# Mutating a nanobody against a Vibrio DUF2850 protein

The starting design was a nanobody (VHH) modelled against the strands and loops of a DUF2850 domain-containing protein from Vibrio bivalvicida.

Target sequence: MLWIEVDAPDYNTDVLFLNERGVYRNERLISTRFLFDGTTVTIKTGQGNYVYQIAGSDNKPLLKRLEPSIPPKRFAKGS

Starting nanobody: QVQLQESGGGLVQPGGSLRLSCAASGDISSLTAVGWYRQAPGHQRELVAVKARGVNQFYTESVKGRFTISRDNARKMVYLQMNSLKPEDTAVYYCNAIWIPTEYGDYDLYEYWGQGTQVTVSS

Here is the predicted structure of the unmutated complex.
């Protein structure tokens, strides 16, 4: 499941990829586990937790990063 | 609207190489990401590689170290260099592009697909 950063600088657009192995940020596997509570995805890493709210519509789902909250980050779902 | 057309597929022996090309009908420098997907018979389409604007990219584990995605904005081309090909790489390969306009607030996402090119790896 591919997610692409929105509103990123042209030189540094992040990619998240989620599969059965875990969560990748760009090319790096950052966690083998995530927790979903119905609206919030928590990715537990060695560097702390990354928390995203699932938002948007069914046709345009969005991940909004809640933790760390600064800088704000949002990801749009690709194919 | 961007139109994408793949070429460079074909029949190749295991261990061989192919370079897939994807010609775009318009400017690609503003596209948020370009990528390659593949679909084998009886399987769902899967991501092979994606290159975001800038330096960030992703390869599926089965192709990492063997395949390289690149783009040439001046020529409006996206490439997939495929080395050390295996029979498991046999599929129709699709070029893909994503454009996310830089408007703050709500977002739109536009996705573009080529028609595909067949790659067959067989002894």
């Amino acid at each position: 499941m591919l997610w692409i950063e929105v509103d990123a600088p042209d030189y540094n657009t992040d990619v998240l990829f989620l599969n059965e192995r875990g969560v990748y940020r760009n090319e790096r596997l950052i966690s083998t586990r995530f927790l979903f509570d119905g609206t919030t995805v928590t990715i537990k890493t060695g560097q702390g937790n990354y928390v995203y709210q699932i938002a948007g519509s069914d046709n345009k789902p969005l991940l909004k990063r809640l933790e760390p909250s600064i800088p704000p980050k949002r990801f749009a779902k690709g194919s | 609207q961007v139109q994408l057309q793949e070429s460079g597929g074909g029949l190749v022996q295991p261990g061989g190489s192919l370079r897939l090309s994807c010609a775009a009908s318009g400017d690609i420098s503003s596209l948020t990401a370009v990528g390659w997907y593949r679909q084998a018979p009886g399987h769902q389409r899967e991501l092979v590689a994606v290159k975001a604007r800038g330096v960030n990219q992703f390869y599926t584990e089965s192709v990492k170290g063997r395949f390289t995605i690149s783009r040439d904005n001046a020529r409006k081309m996206v490439y997939l260099q495929m080395n050390s090909l295996k029979p498991e790489d046999t599929a129709v390969y699709y070029c893909n592009a994503i454009w996310i306009p830089t408007e703050y607030g709500d977002y739109d996402l536009y996705e573009y697909w080529g028609q595909g090119t067949q790659v067959t790896v067989s002894s």

All structures and outcomes here are computed predictions, untested by experiment. Residues are numbered sequentially along each chain, without an antibody numbering scheme.

The nanobody's CDR2 loop met a largely polar surface. Its R53 formed a salt bridge with target D10, N56 hydrogen-bonded to target N12, D14 and N26, and Q57 paired with target E27. Nearby, binder F58 lay against target F17 and Y24, and V50 touched target L2. In CDR3, I98 and I100 covered target I4, while Y107 rested among target V6, K60, L62 and A76.

Each trial was compared with the best design so far, called the template. Mutations always refer to the nanobody.

## Trial 1: N56->D

N56->D in CDR2 ranked lower than the template. Asparagine had hydrogen-bonded to target N12, D14, N26 and the T13 backbone. Aspartate exchanged these bonds for one to the target's V15 backbone and put a negative charge beside D14. The two side chains are similar in shape, so repulsion and the loss of a hydrogen-bond donor were the likely costs.

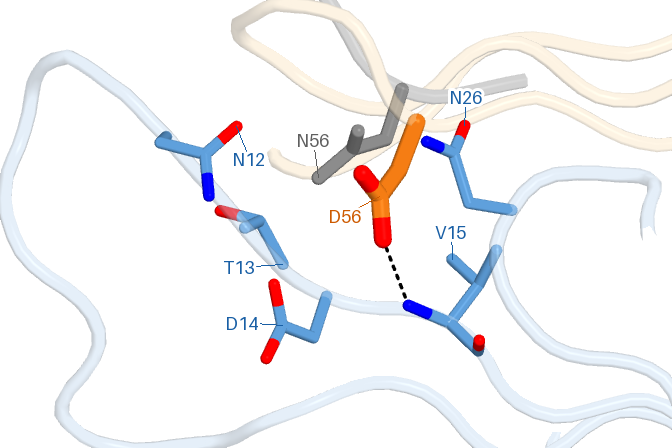
N56->D, with the old side chain in gray, the new one in orange, and target N12, T13, D14, V15 and N26 in blue. Each close-up shows one of several predicted models, with close polar atoms joined by dashes; the discussion ignores those that don't recur across predictions.

## Trial 2: V55->L

V55->L in CDR2 was predicted to be neutral, and the template stayed. Valine had only grazed target Y11, and leucine found no lasting partner, so the extra hydrophobic surface apparently went unused.

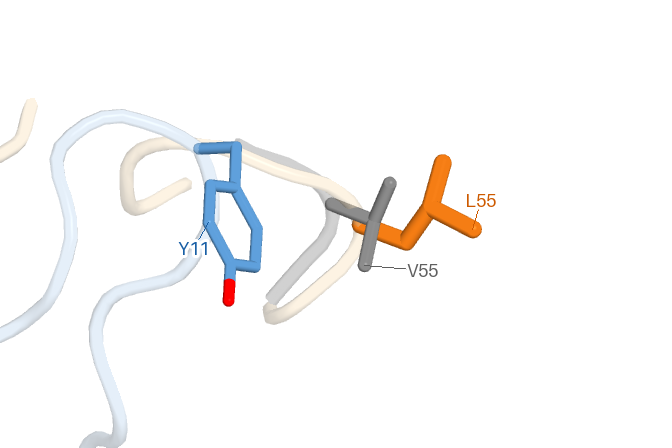
V55->L shown with target Y11.

## Trial 3: V50->I + G105->S + Y107->V

The combination V50->I + G105->S + Y107->V was predicted to be tolerated, ranking about level, and was not kept. Isoleucine preserved the contact with target L2, while serine lost glycine's backbone hydrogen bond to target R74.

Valine at 107 gave up tyrosine's hydrogen bonds but still touched target V6 and L62, and binder L109 took over the contact with target A76. Keeping this hydrophobic patch covered may have been enough.

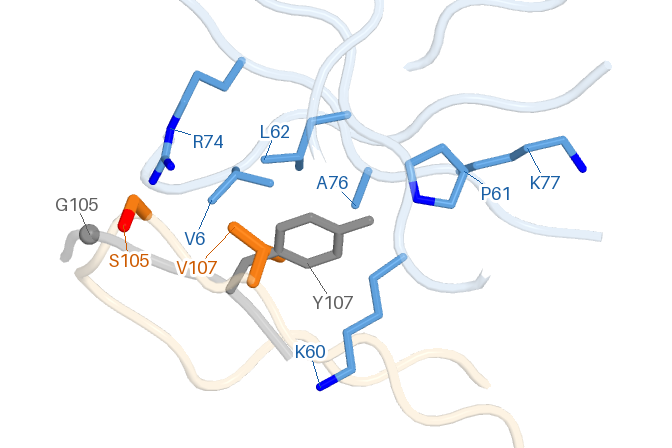
Y107->V and G105->S with target V6, K60, L62, R74 and A76.

## Trial 4: V55->M + F58->S + Y104->I

V55->M + F58->S + Y104->I ranked far lower, and the variant could not be placed reliably on the target. Binder V55 and Y104 had been marginal to the interface, whereas F58 had lain against target F17, Y24 and N26. Removing its ring from those aromatic neighbours is a plausible cause, though that mutation was not tested alone.

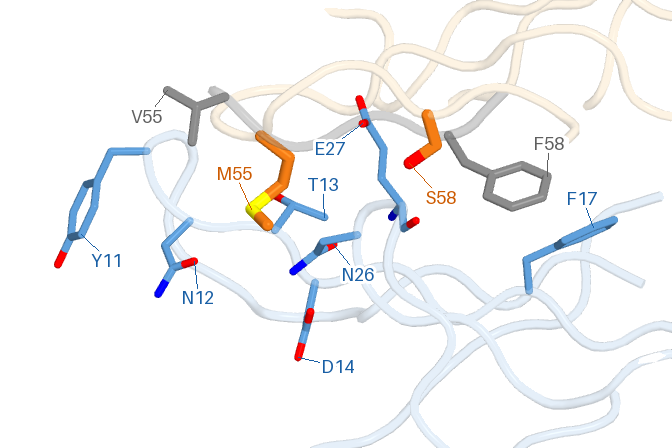
F58->S and V55->M with target Y11, F17, N26 and E27.

## Trial 5: A33->D + V50->F + G54->M

Together, A33->D + V50->F + G54->M were predicted to be highly damaging. With no dependable model of the complex, only the old contacts offered clues. Aspartate brought charge to a position near hydrophobic target I4, phenylalanine added bulk by target L2, and methionine replaced a glycine whose backbone had bonded to that of target D10. Any of these could have contributed.

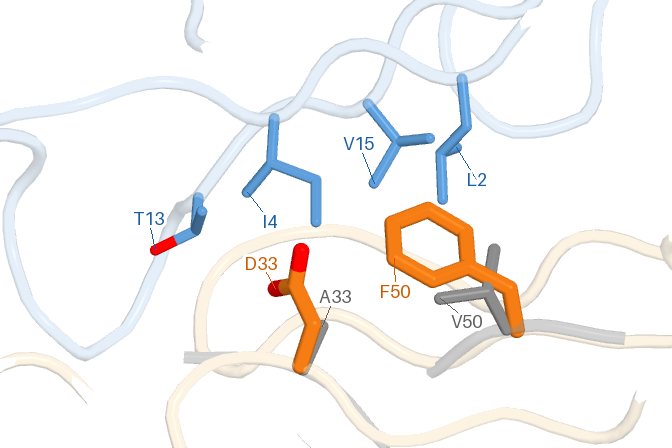
V50->F and A33->D laid onto the template's pose, with target L2, I4, T13 and V15.

## Trial 6: V55->N + T102->S + D108->E

V55->N + T102->S + D108->E ranked higher and became the template. In CDR3, serine 102 hydrogen-bonded to target D7, where threonine had made no stable contact. Glutamate 108 maintained the salt bridge with target K60, and asparagine 55 had no regular partner. The new hydrogen bond was the most visible gain, but its contribution could not be separated from the other changes.

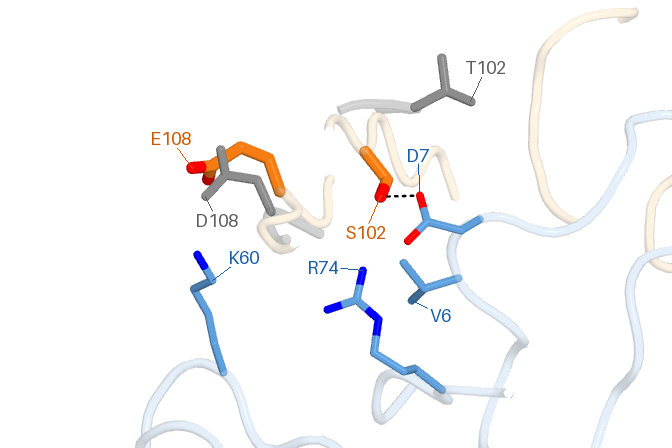
T102->S and D108->E with target V6, D7, K60 and R74.

## Trial 7: G54->V + F58->E + Y107->N

G54->V + F58->E + Y107->N was predicted to be strongly deleterious, and no trustworthy arrangement of the complex emerged. Binder F58 had covered target F17 and Y24, and Y107 had covered target V6, L62 and A76. Polar replacements probably suited these patches poorly. Valine may also have restricted the CDR2 backbone where glycine had left it free.

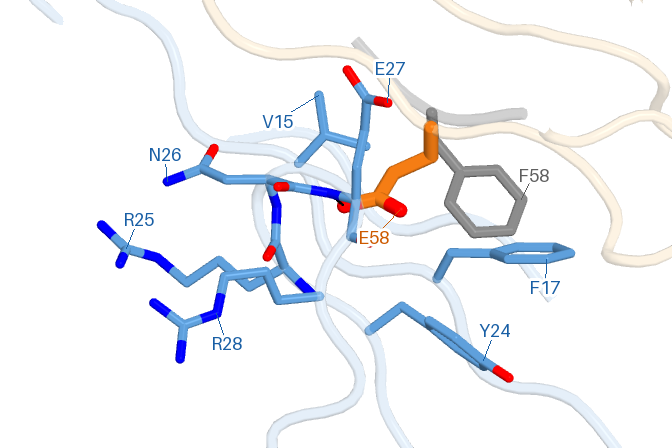
F58->E with target V15, F17, Y24, N26 and E27.

## Trial 8: N56->G + S102->T + E111->D

With N56->G + S102->T + E111->D, the design ranked about the same, leaving the template in place. Glycine lost asparagine's side-chain bonds but made a backbone hydrogen bond to target T13. Threonine lost the bond to target D7, and aspartate kept the one to target S79.

Elsewhere, binder R53 lost its salt bridge to target D10, while K64 gained one to target E27 and the N55 backbone bonded to target N12. These exchanges may have balanced out.

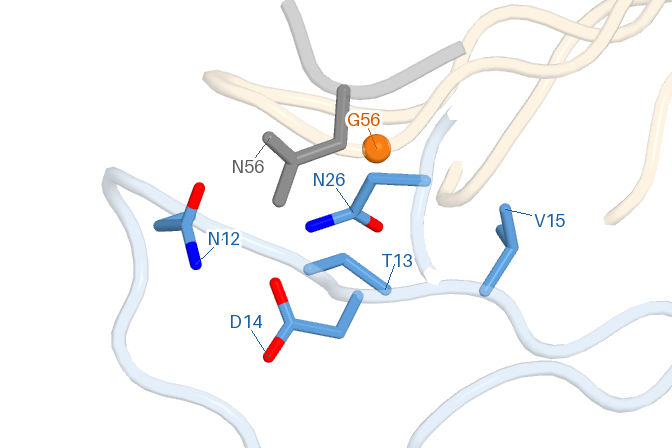
N56->G with target N12, T13, D14 and N26.

## Trial 9: V50->L + R53->T + Y107->I

V50->L + R53->T + Y107->I ranked far below the template. Leucine pressed against target L2 and V15, which valine had only brushed in this template. Threonine replaced the salt bridge to target D10 with hydrogen bonds along the same loop. Isoleucine still met target V6 and L62 but lost tyrosine's bonds to target K60 and P61.

Binder N56 and S102 also lost their bonds to target D14 and D7, respectively. Crowding at 50 or the missing charge at 53 may have outweighed the new contacts.

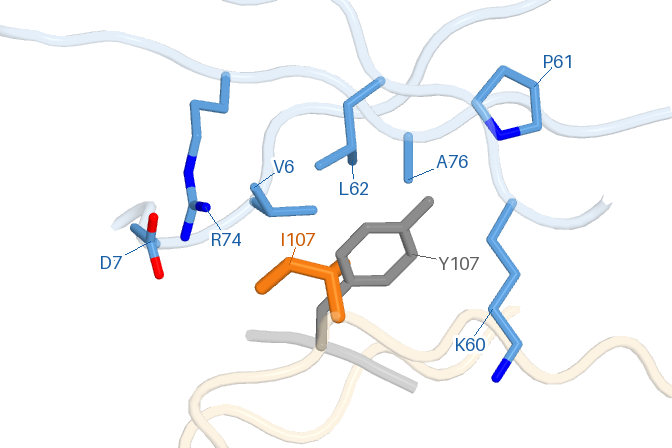
Y107->I with target V6, K60, P61, L62 and R74.

## Trial 10: T32->L

T32->L in CDR1 was predicted to be beneficial and was carried forward. Threonine had skimmed target I4, E5 and T13, whereas leucine settled against I4. Binder I98 and I100 lost their contacts with that residue, and R53 lost a backbone bond to target T13. The longer, nonpolar side chain probably covered target I4 well enough to repay those losses.

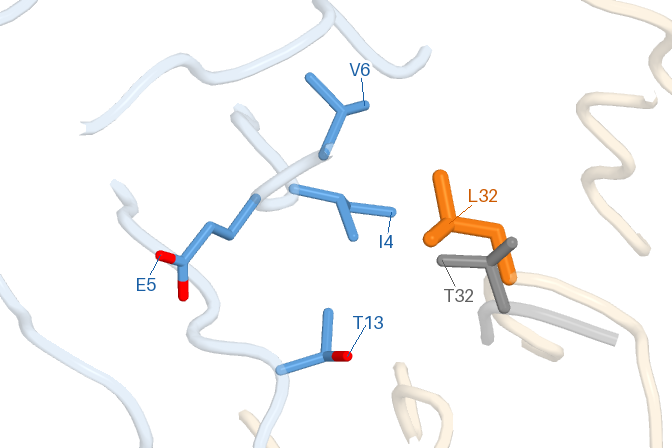
T32->L with target I4, E5, V6 and T13.

## Trial 11: A52->R + F58->W + Y104->Q

A52->R + F58->W + Y104->Q was predicted to be severely damaging, and the nanobody's placement became uncertain. Binder A52 had sat against target T13, and F58 against target F17, Y24 and N26, while Y104 had no consistent contact. Enlarging side chains that already met the target may have overfilled the interface, even though position 58 stayed aromatic.

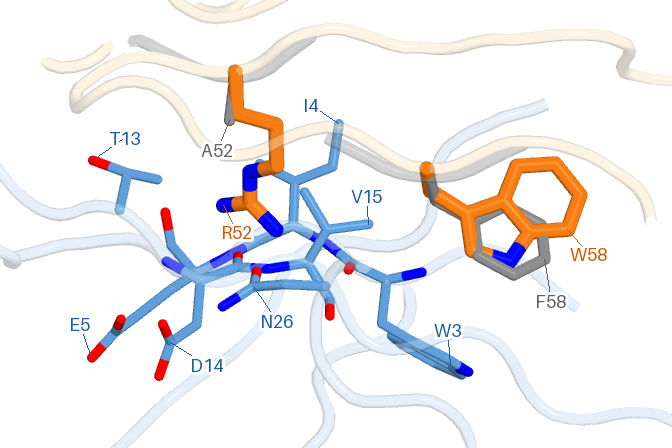
F58->W and A52->R superimposed on the template's pose, with target I4, T13, V15 and N26.

## Trial 12: N56->E

On its own, N56->E ranked far lower. Glutamate still lay against target T13 and N26 and hydrogen-bonded to N26, but it lost the bonds to target N12, D14 and the T13 backbone. Like aspartate earlier, it placed a negative charge near target D14. Since glycine had been tolerated in a combination, adding an acid here seemed more costly than losing the amide.

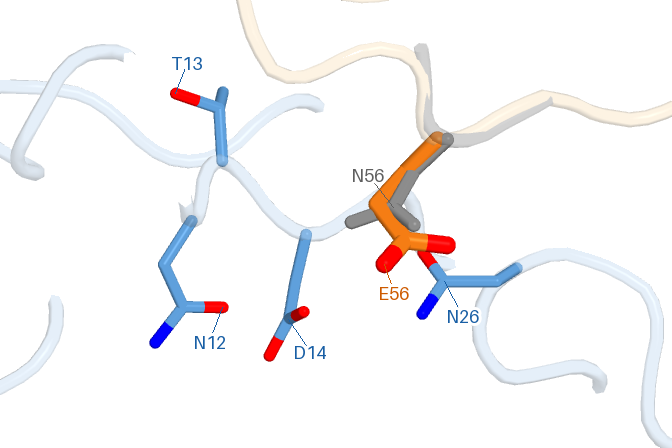
N56->E with target N12, T13, D14 and N26.

## Trial 13: A52->N + R53->Y + N56->Q

The CDR2 mutations A52->N + R53->Y + N56->Q were predicted to be highly deleterious. The resulting complex was too uncertain for its contacts to be read. The mutations enlarged the residue facing target T13, removed the positive charge paired with target D10, and lengthened the amide that had reached target N12 and D14. Each could have disturbed the fit between the loops.

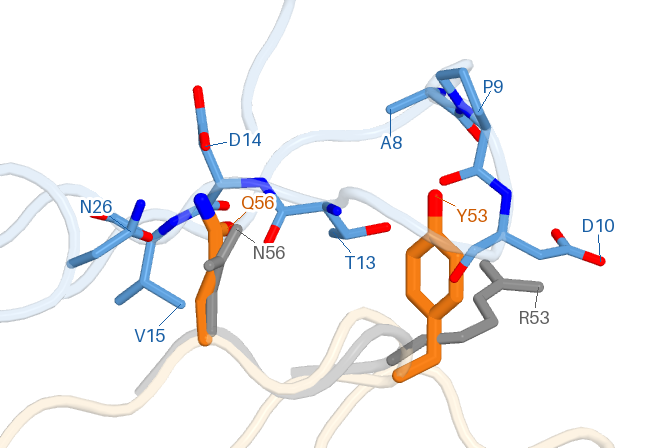
N56->Q and R53->Y laid onto the template's pose, with target D10, T13, D14 and N26.

## Trial 14: L32->S + E103->Y + Y104->G

L32->S + E103->Y + Y104->G ranked lower. Serine only brushed target I4, although binder I98 regained contact there. Tyrosine 103 removed a negative charge near target D7, but neither it nor glycine 104 engaged the target consistently. Binder R53 and G54 lost their salt bridge and backbone bond to target D10. Giving up leucine was a likely cost, given its benefit in trial 10.

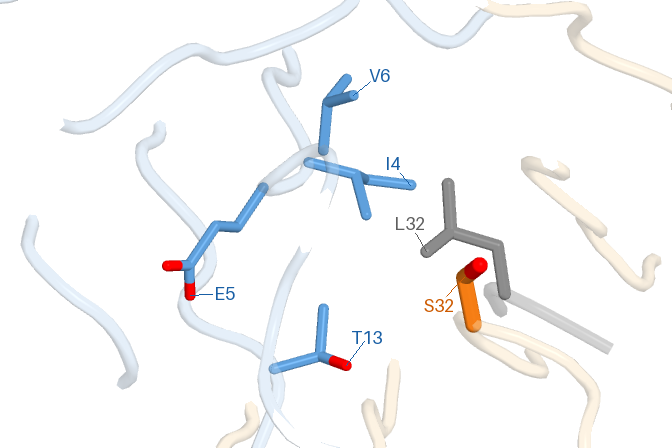
L32->S with target I4, E5, V6 and T13.

## Trial 15: A33->L

The single mutation A33->L in CDR1 was predicted to be very damaging. Alanine had made only glancing contact with target I4, and leucine packed against it with no losses elsewhere, so the contacts do not explain the drop. One possibility is that position 33 had too little room for a large side chain.

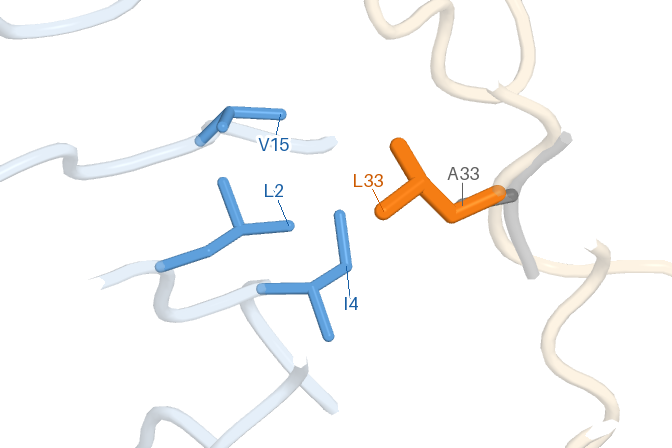
A33->L with target L2, I4 and V15.

## Trial 16: A52->L + N56->S + L109->E

A52->L + N56->S + L109->E ranked much lower than the template. Leucine 52 reached target I4 and V15 as well as T13, but serine 56 kept none of asparagine's contacts, and glutamate 109 loosened the contact with target A76. Binder G54 and Q57 also lost their hydrogen bonds to target D10 and E27, respectively. Added bulk at 52 may have shifted CDR2, though the mutations were not separated.

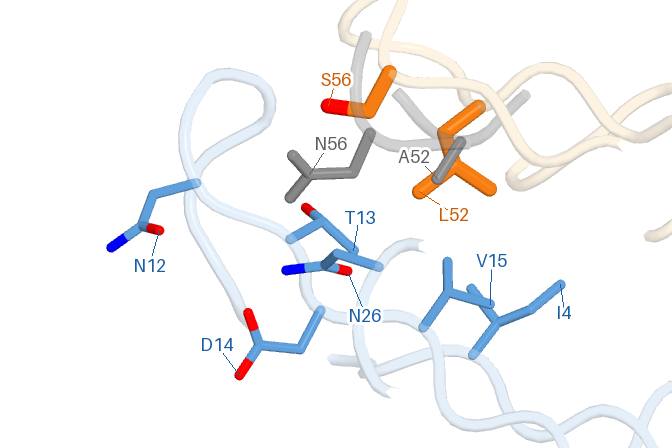
N56->S and A52->L with target I4, N12, T13, D14 and V15.

## Trial 17: V50->F

Tried alone, V50->F was predicted to be strongly deleterious. The ring touched target I4 and V15 in addition to valine's partner, L2. Meanwhile, binder G54 switched its backbone bond from target D10 to Y11, and N56 lost its packing against target T13 and its bond to D14. The ring probably made room for itself by displacing CDR2 from a better fit.

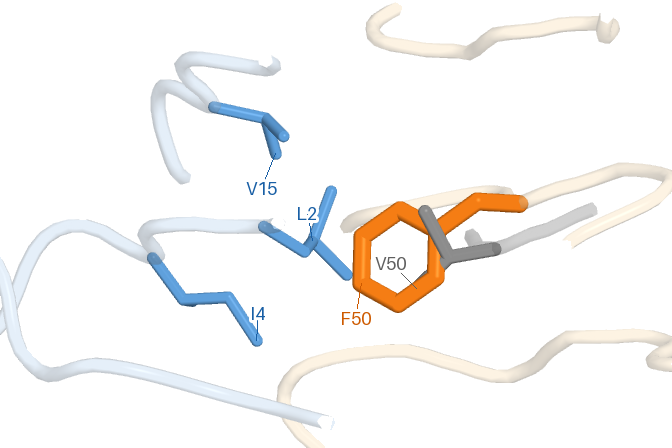
V50->F with target L2, I4 and V15.

## Trial 18: Y59->F + Y104->G + Y107->F

Y59->F + Y104->G + Y107->F was predicted to be advantageous and became the template. In the preceding template, Y107 had contacted target V6 and L62 without its earlier hydrogen bonds. Phenylalanine kept that packing and extended it to target R74 and A76. Position 59 remained at the fringe, near target E27.

The backbone of G104 hydrogen-bonded to target D7, that of G105 bonded to target R74, and binder A33 closed on target I4. Glycine's flexibility may have helped CDR3 settle, but it had also appeared in the lower-ranked trial 14, and no single mutation can take the credit.

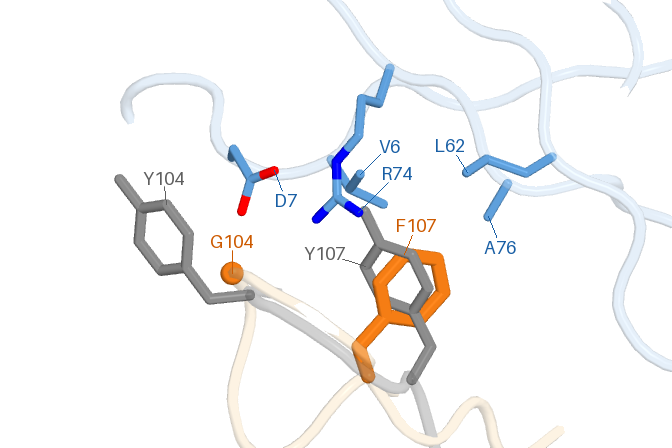
Y107->F and Y104->G with target V6, D7, L62, R74 and A76.

## The resulting design

The best design came from trial 18 and ranked far higher than the start, with a confidently predicted interface. It carried T32->L + V55->N + Y59->F + T102->S + Y104->G + Y107->F + D108->E.

Final nanobody: QVQLQESGGGLVQPGGSLRLSCAASGDISSLLAVGWYRQAPGHQRELVAVKARGNNQFFTESVKGRFTISRDNARKMVYLQMNSLKPEDTAVYYCNAIWIPSEGGDFELYEYWGQGTQVTVSS

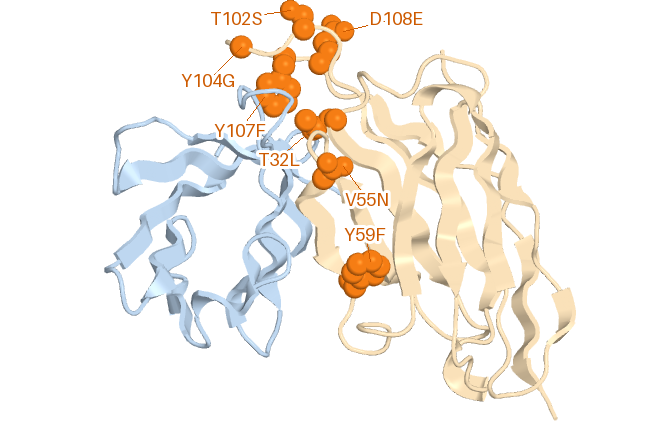
The whole final complex, with the target in pale blue, the nanobody in pale orange, and side chains that differ from the start as orange spheres.

## What this target wants from a binder

The predictions favored hydrophobic side chains of the right size. Leucine at binder position 32, against target I4, was the only improvement traced to a single mutation. Phenylalanine at 58 covered target F17 and Y24, and every variant replacing it ranked far lower, though always with other mutations present. At 107, the best design used phenylalanine against target V6, L62, R74 and A76, while valine had been tolerated in one combination.

Along the target's acidic loops, the favored design kept binder R53 and G54 at target D10, the neutral amide of N56 at target N12 and D14, and Q57 at target E27. Its CDR3 glycines offered backbone hydrogen bonds to target D7 and R74. Binder L47 met target L2 and F17, and Y37, E111 and W113 met target S79.

The clearest things to avoid were an acid at binder position 56, beside target D14, and bulky residues at 33 and 50. The predictions favored alanine at 33 and valine at 50, where isoleucine was tolerated in a combination. Alanine also seemed preferable at 52, on the evidence of combined mutations only. Larger side chains at these positions could touch more of the target and still leave the design ranked far lower.